# An antibody Fv against N-succinyldiaminopimelate aminotransferase

The target is N-succinyldiaminopimelate aminotransferase from Actinomycetota, and the sequence used may represent one domain of it. The site is a largely helical surface that includes the C-terminal end of this sequence.

Target sequence: MGDDQHVVEQRARYQARRKVLREALLGAGFRIDHSEAGLYLWATRDEDAWDTAAWLASLGILAAPGTFYGPTGNRHVRMALTATDERIAAAASRLAG

Starting Fv: VH: QVQLQQPGTELVKPGASVKLSCKASGYTFTDRKIHWVKQRPGQGLEWIGHINPKNGRANYNEKFKRMATLTVDKSSSTAYMQLSSLTSEDSAVYYCARFPVLGYDPNSYWGQGTSVTVSS VL: EIQMTQTTSSLSASLGDRVTISCRASQDISKFVNWYQQKPDGTVKLLIYYASSLQSGVPSRFSGSGSGTDYSLTISNLEQEDIATYFCQQSLRAPLTFGGGTKLEIK

The two are predicted to dock like this:
């Protein structure tokens, strides 16, 4: 019913946001792991997770250090796709520009 | 008024190095990345890389990584690009520029370009 | 890397004409396209950012459009000062890349 249309639109929105942010991160030297589903990107630049998070914060981009999510996350960050399309585009622009 | 000031010409011998300058004024130098762009005579534009003046971190086009080195001097608000082991293919105009950034400052400013001629 | 293609390398038009310059990306770039004008003296200015946003101080006869892989710059009511080379540039993923340029001449 109406809920099916909202689910399809939300899925498409998150997929578009994922693509934009993924491309910008790849250009900034990140590798993206576990990004095919869900509301998050799991990304690494092969540096300390807290240093990566601090660097992203200096660009106005919020990311959680991967240390919160298990022993293999000490060099990863988790980035949420729940922000607005505008904020995702701004983040991508800050990574590239 | 934002300005990126570059010297007009450099004449360099094959195999030598050159250090190109880009002096920024009219804004807080550490707030924005400086990009470098190559243009051979009568040809298109090639992105060389950029540097973040806040932390000195550079990102390079792999094509230029072996011959270009980007640095900054915060105290003089100047970005530099050193080009090494020059050949005649490196004869070009080299621009420094600020590119637009969404959700922050979409303005873009380009230097006038430095014409580098590599000849024996 | 993302390649940008401007298939028209040179274009000739009359004063007052409307011209459209096309640019195609090798993959979806989600409107992360800038358009630059390079005058014969080498001066470069931004005209359009984010596919369709007009830069401050640029005449409204310039406009941008497109989505996905296909983008265009339109100049309406062509003026003598519009003699220049026009470049598209993708701004999504480094290495940042430019189209080959379209040189515009007035008949």
């Amino acid at each position: 019913m109406g809920d099916d249309q909202h689910v399809v639109e939300q899925r498409a929105r998150y997929q578009a946001r994922r693509k934009v942010l993924r491309e910008a991160l790849l250009g900034a030297g990140f590798r993206i792991d576990h990004s095919e589903a869900g509301l998050y990107l799991w990304a690494t630049r092969d540096e300390d997770a807290w240093d990566t998070a601090a660097w992203l914060a200096s660009l106005g981009i919020l990311a959680a250090p991967g240390t919160f999510y298990g022993p293999t996350g000490n060099r990863h960050v988790r980035m949420a796709l729940t922000a607005t399309d505008e904020r995702i585009a701004a983040a991508a622009s800050r990574l590239a520009g | 008024q934002v300005q990126l000031q570059q010297p007009g010409t450099e004449l360099v011998k094959p195999g030598a190095s050159v250090k190109l300058s880009c002096k920024a004024s009219g804004y807080t130098f550490t707030d924005r990345k400086i990009h470098w762009v190559k243009q051979r005579p009568g040809q298109g534009l090639e992105w060389i890389g950029h540097i973040n003046p806040k932390n000195g971190r550079a990102n390079y086009n792999e094509k230029f990584k072996r011959m270009a080195t980007l640095t900054v001097d915060k105290s003089s608000s100047t970005a530099y690009m050193q080009l090494s082991s020059l050949t005649s293919e490196d004869s070009a105009v080299y621009y420094c520029a600020r590119f637009p950034v969404l959700g922050y400052d979409p303005n873009s400013y380009w230097g006038q370009g430095t014409s580098v001629t590599v000849s024996s | 890397e993302i390649q940008m293609t401007q298939t028209t390398s040179s274009l000739s038009a009359s004063l007052g004409d409307r011209v459209t310059i096309s640019c195609r990306a090798s993959q979806d770039i989600s409107k992360f396209v800038n358009w630059y004008q390079q005058k014969p003296d080498g001066t470069v200015k931004l005209l359009i950012y984010y596919a369709s946003s007009l830069q401050s101080g640029v005449p409204s006869r310039f406009s941008g459009s497109g989505s996905g892989t296909d983008y265009s710059l339109t100049i309406s009511n062509l003026e003598q000062e519009d003699i220049a080379t026009y470049f598209c540039q993708q701004s999504l993923r480094a290495p940042l890349t430019f189209g080959g340029g379209t040189k515009l001449e007035i008949k």

Structures and outcomes alike come from computational prediction, and none is measured in an assay. Numbering is sequential along each chain and follows no antibody scheme. Binder residues carry the prefix VH or VL; unprefixed residues belong to the target.

In the starting model, VH covers the stretch from A89 to G97, while VL lies mainly along the helix bearing K19, V20 and E23. Each step makes one mutation in the parent, the best design so far.

## The C-terminal helix and the E23 edge

Step 1 is VH G103R, and judged against the parent, its predicted hold on the target is far looser. This CDR-H3 glycine only grazes A90 and R94, and with arginine the complex has no reliable placement. The loop may need glycine's small size or backbone freedom, and a positive charge near R94 could add repulsion. The parent is retained.

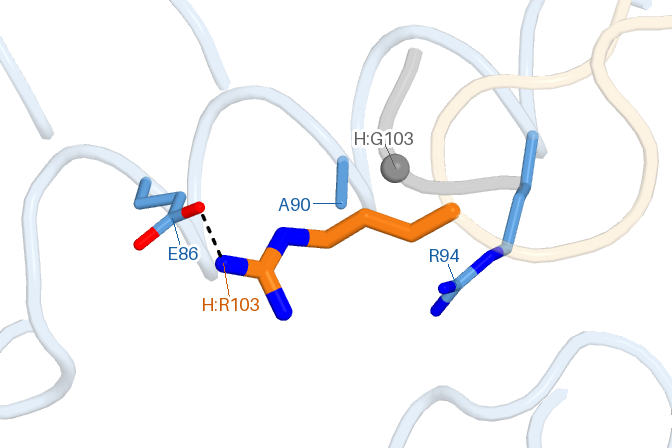
VH G103R with target E86, A90 and R94; in close-ups the old side chain is gray, the new one orange and target residues blue. Dashes in these pictures mark polar contacts in a single prediction; the description keeps to bonds found in a majority of the models.

Step 2 is VH P100S, for which the model indicates greatly impaired binding. The proline, also in CDR-H3, makes only marginal contact with S93, yet the serine variant cannot be positioned with confidence. Because proline restricts the backbone, its role may be to shape the loop that presents VH V101 and VH L102. Proline stays.

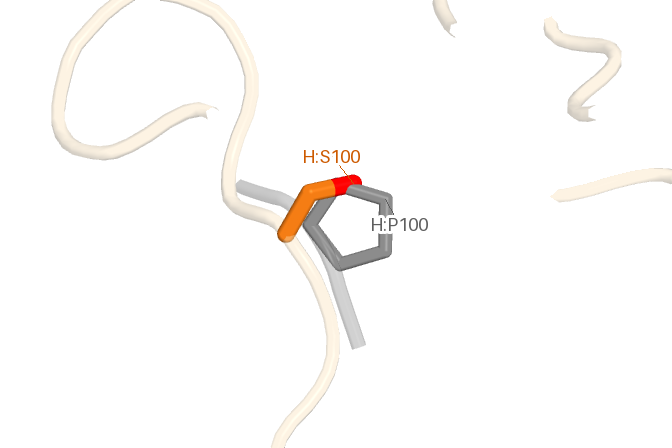
VH P100S laid onto the parent's pose, with no target residue near enough to be drawn.

Step 3, VL Q27R, ranks about equally for predicted binding when benchmarked against the parent. The CDR-L1 glutamine hydrogen-bonds to E23, and arginine replaces that bond with a salt bridge. E23 already pairs with VL R93, so a second positive partner may add little. The mutation is not carried forward.

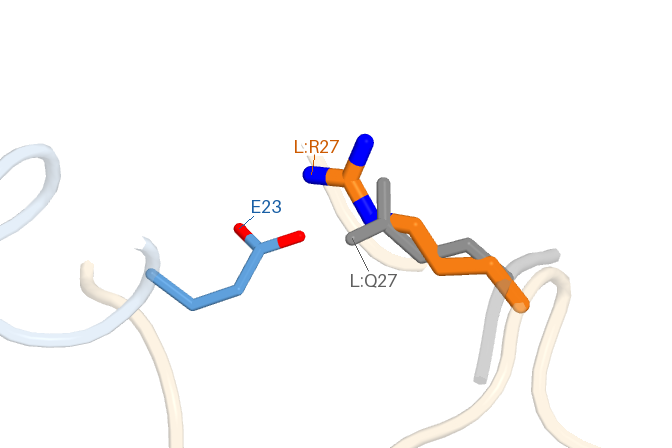
VL Q27R with target E23.

Step 4 is VH H35T, and there is reason to expect that it makes binding much weaker. The CDR-H1 histidine rests against the terminal G97, whereas threonine yields no dependable model of the complex. A short, branched side chain probably cannot reach as far as the ring does. Histidine is kept.

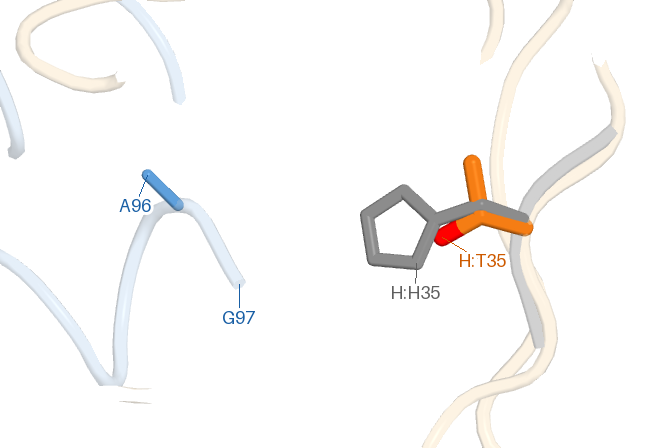
VH H35T laid onto the parent's pose, with target A96 and G97.

Step 5 is VH L102M, and the modelled interaction suffers badly. In CDR-H3, the leucine lies against A89 and S93 while its backbone hydrogen-bonds to S93; with methionine, the arrangement becomes uncertain. Both residues are hydrophobic, which suggests that leucine's branched shape matters against these small helical residues. The parent is unchanged.

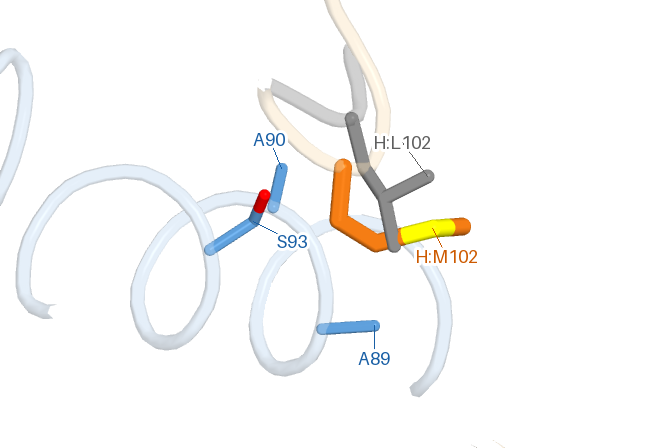
VH L102M laid onto the parent's pose, with target A89, A90 and S93.

## CDR-H2 and the two CDR3 loops

Step 6 is VH H50Y, whose computed hold is neither firmer nor looser than the parent's. The CDR-H2 histidine skims L95, A96 and G97, and tyrosine meets W55, L95 and A96 just as lightly. Nearby, VH K54 gains packing against S58 and a hydrogen bond to its backbone, without evident benefit. The mutation is set aside.

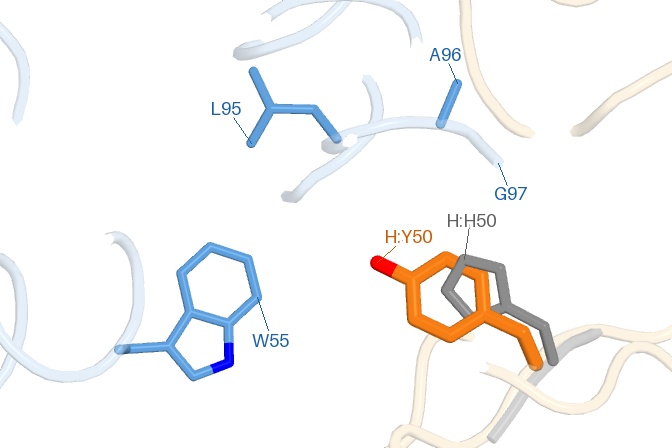
VH H50Y with target W55, L95, A96 and G97.

Step 7 is VL L92V, and the model reports severely impaired binding. This CDR-L3 leucine sits against V20 and E23, and no trustworthy pose emerges with valine. Being shorter and branched closer to the backbone, valine plausibly fails to span the distance to the helix. Leucine remains.

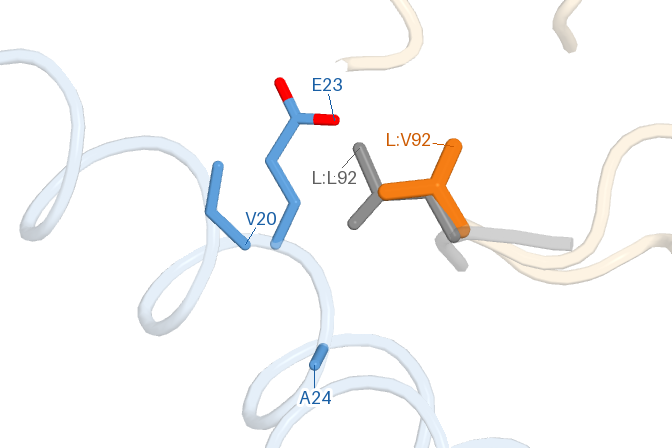
VL L92V with target V20, E23 and A24.

Step 8, VH Y104Q, ranks higher than the parent for predicted binding. Tyrosine and glutamine both merely brush R94 from CDR-H3, so the local contacts do not explain the gain. VH K54 acquires a hydrogen bond to the S58 backbone, but the same bond accompanies no improvement in step 6. This variant becomes the parent.

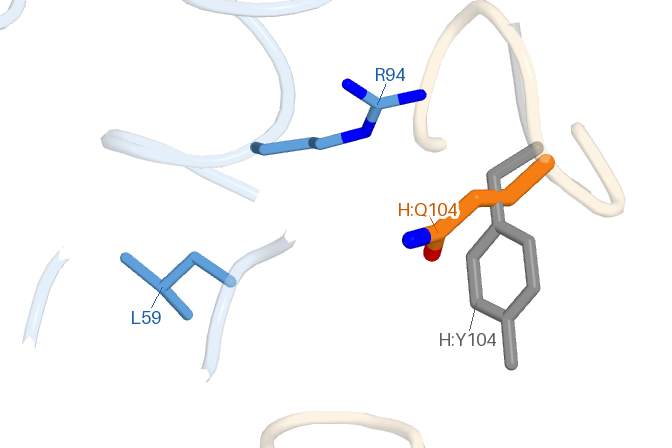
VH Y104Q with target L59 and R94.

Step 9 is VH N52Y, which is expected to make binding stronger. The CDR-H2 asparagine scarcely reaches S58 and L59, whereas tyrosine packs against both and hydrogen-bonds to the S58 backbone. VH K54 loses its own bond to that backbone. The larger side chain appears to take over the polar contact while adding a ring that suits the nonpolar L59. The mutation joins VH Y104Q in the parent.

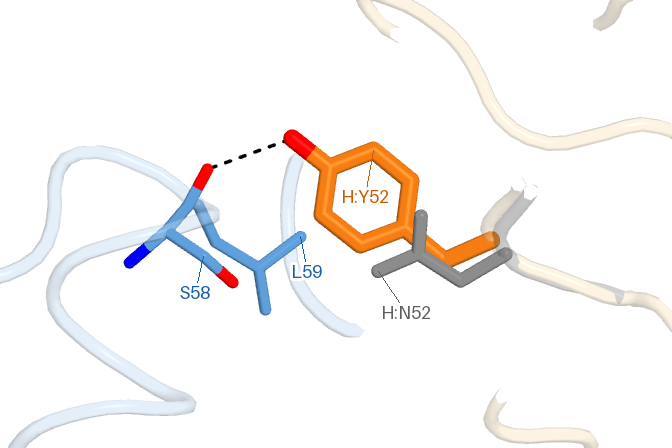
VH N52Y with target S58 and L59.

## The VL side of the interface

Step 10 is VL R93L, and the predicted interaction suffers greatly. The CDR-L3 arginine lies along E23 and L26 and forms a salt bridge with E23. Leucine contacts E23 and A24 but cannot pair with the charge, a likely source of the penalty. The pose also shifts: VH Y52 leaves S58 and L59 for W55, VH H50 meets A96, and VH K33 bonds to the G97 backbone. Arginine is retained.

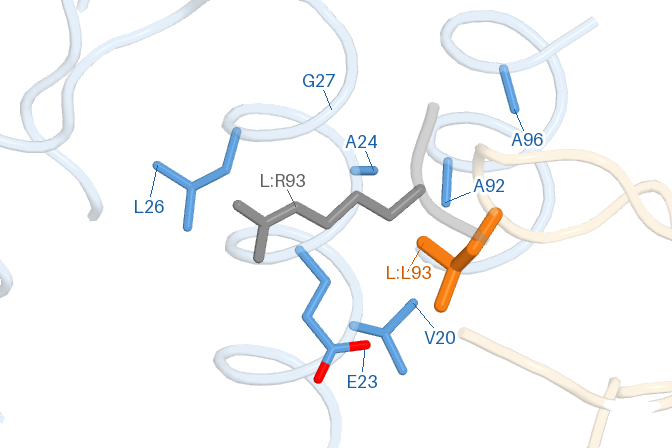
VL R93L with target V20, E23, A24, L26, G27, A92 and A96.

Step 11 is VL L92P, with a modelled hold far looser than the parent's. Leucine's packing against V20 and E23 gives way to a complex that cannot be placed reliably. Proline may distort the loop, but together with the valine result, this points to a need for leucine's reach and shape. The parent stands.

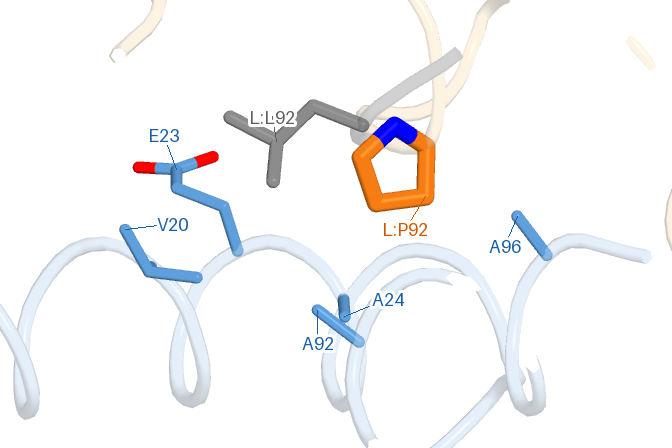
VL L92P with target V20, E23, A24, A92 and A96.

Step 12 is VL R93N, for which the model output is impaired binding. Asparagine hydrogen-bonds to the side chain and backbone of E23, but gives up arginine's salt bridge and its packing against E23 and L26. The penalty is milder than with leucine, suggesting that a neutral polar partner for E23 partly substitutes for a charged one. Arginine again stays.

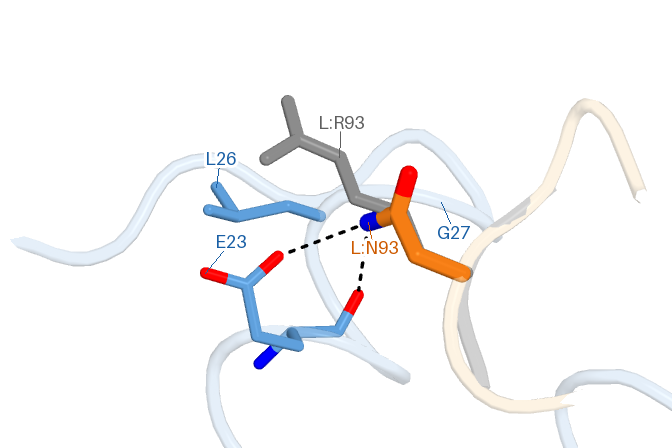
VL R93N with target E23, L26 and G27.

Step 13, VL L96F, ranks lower for predicted binding when set against the parent. The CDR-L3 leucine hardly meets A96, and phenylalanine packs against it. However, VH H35 loses its packing with G97, and VL D28 its salt bridge with K19. The bulkier ring may gain its contact by nudging the rest of the interface out of place. It is not adopted.

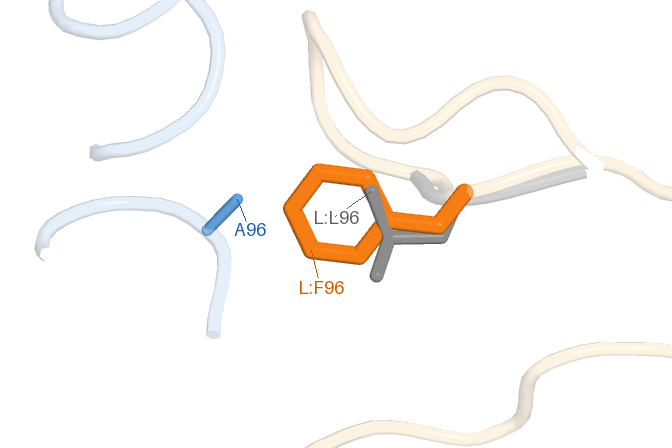
VL L96F with target A96.

Step 14 is VL D28E, which is expected to make binding neither stronger nor weaker. The CDR-L1 aspartate rests against K19 and forms a salt bridge with it, while glutamate keeps no consistent target contact. That ion pair therefore seems to contribute little, perhaps because water competes for both charges. The parent keeps aspartate.

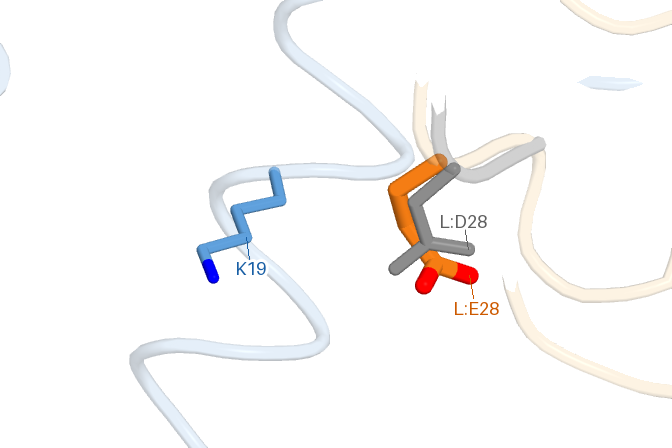
VL D28E with target K19.

## CDR-H1 and CDR-H2

Step 15 is VH K33N, and the computed interaction suffers heavily. The CDR-H1 lysine hydrogen-bonds to the backbone of R94 and L95, whereas asparagine touches G97 and bonds to its backbone instead. The Fv shifts, so that VH Y52 trades S58 and L59 for W55, VH N59 meets A28, and VH Q104 bonds to the L59 backbone. Lysine's long, positive side chain probably suits the exposed carbonyls at the end of the helix in a way that asparagine cannot. Lysine is kept.

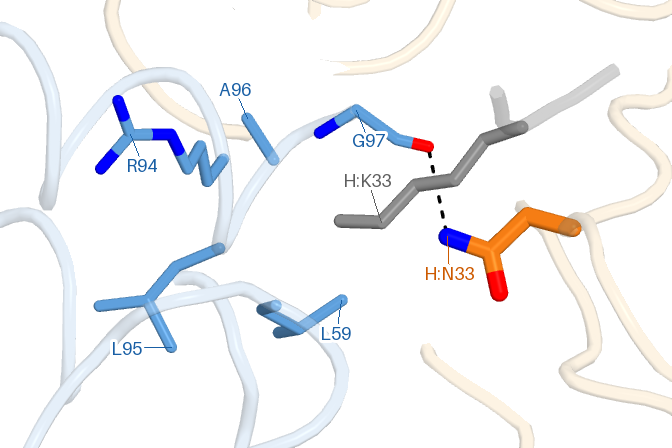
VH K33N with target L59, R94, L95, A96 and G97.

Step 16 is VH R57W, and judged against the parent, its predicted hold is firmer. The CDR-H2 arginine contacts W55 and forms a salt bridge with E47, but also sits close to the like-charged R45. Tryptophan packs against both A28 and W55, and VH K33 gains a hydrogen bond to the G97 backbone. Broader nonpolar contact and relief from repulsion plausibly outweigh the lost salt bridge. The mutation is carried forward.

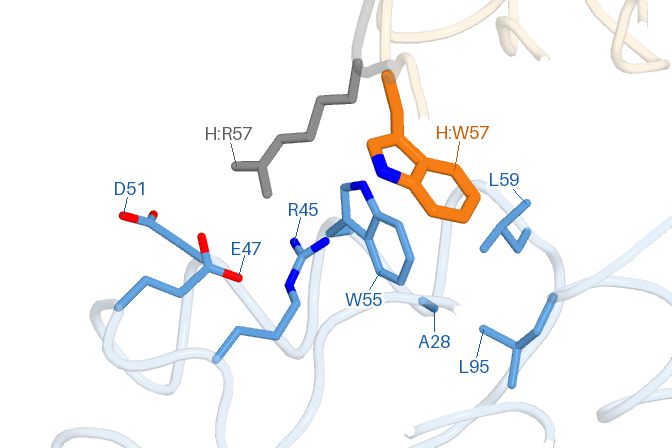
VH R57W with target A28, R45, E47, D51, W55, L59 and L95.

## The whole interface

The best design combines VH N52Y, VH R57W and VH Y104Q with an unchanged VL. It ranks far above the starting Fv for predicted binding, and its interface is modelled with confidence. In this complex, VH Q104 packs against R94, while VH K54 and VH N55 join VH Y52 around S58.

Final Fv: VH: QVQLQQPGTELVKPGASVKLSCKASGYTFTDRKIHWVKQRPGQGLEWIGHIYPKNGWANYNEKFKRMATLTVDKSSSTAYMQLSSLTSEDSAVYYCARFPVLGQDPNSYWGQGTSVTVSS VL: EIQMTQTTSSLSASLGDRVTISCRASQDISKFVNWYQQKPDGTVKLLIYYASSLQSGVPSRFSGSGSGTDYSLTISNLEQEDIATYFCQQSLRAPLTFGGGTKLEIK

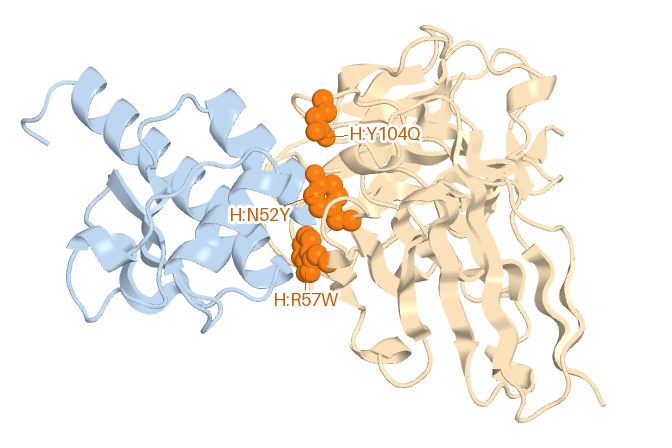
The whole final complex, with the target pale blue, the binder pale orange and side chains that differ from the start as orange spheres.

At the target's C-terminal helix, the predictions favor a long, positive hydrogen-bond donor at VH 33, histidine at VH 35 against G97, and leucine at VH 102 against A89 and S93. Within CDR-H3, they favor keeping VH P100 and VH G103, and prefer glutamine to tyrosine at VH 104 for reasons that remain unclear. Along the E23 helix, they favor leucine at VL 92 and arginine at VL 93, which supplies both packing and a complementary charge. In CDR-H2, they favor aromatic side chains: tyrosine at VH 52 for S58 and L59, and tryptophan at VH 57 for A28 and W55.

The predictions argue against shortening the side chains at VH 33, VH 35, VL 92 or VL 93, and against even the conservative exchange to methionine at VH 102. They also disfavor a bulky ring at VL 96 and arginine at VH 57 or VH 103, each near a target arginine. The substitutions tried at VL 27, VL 28 and VH 50 make little computed difference.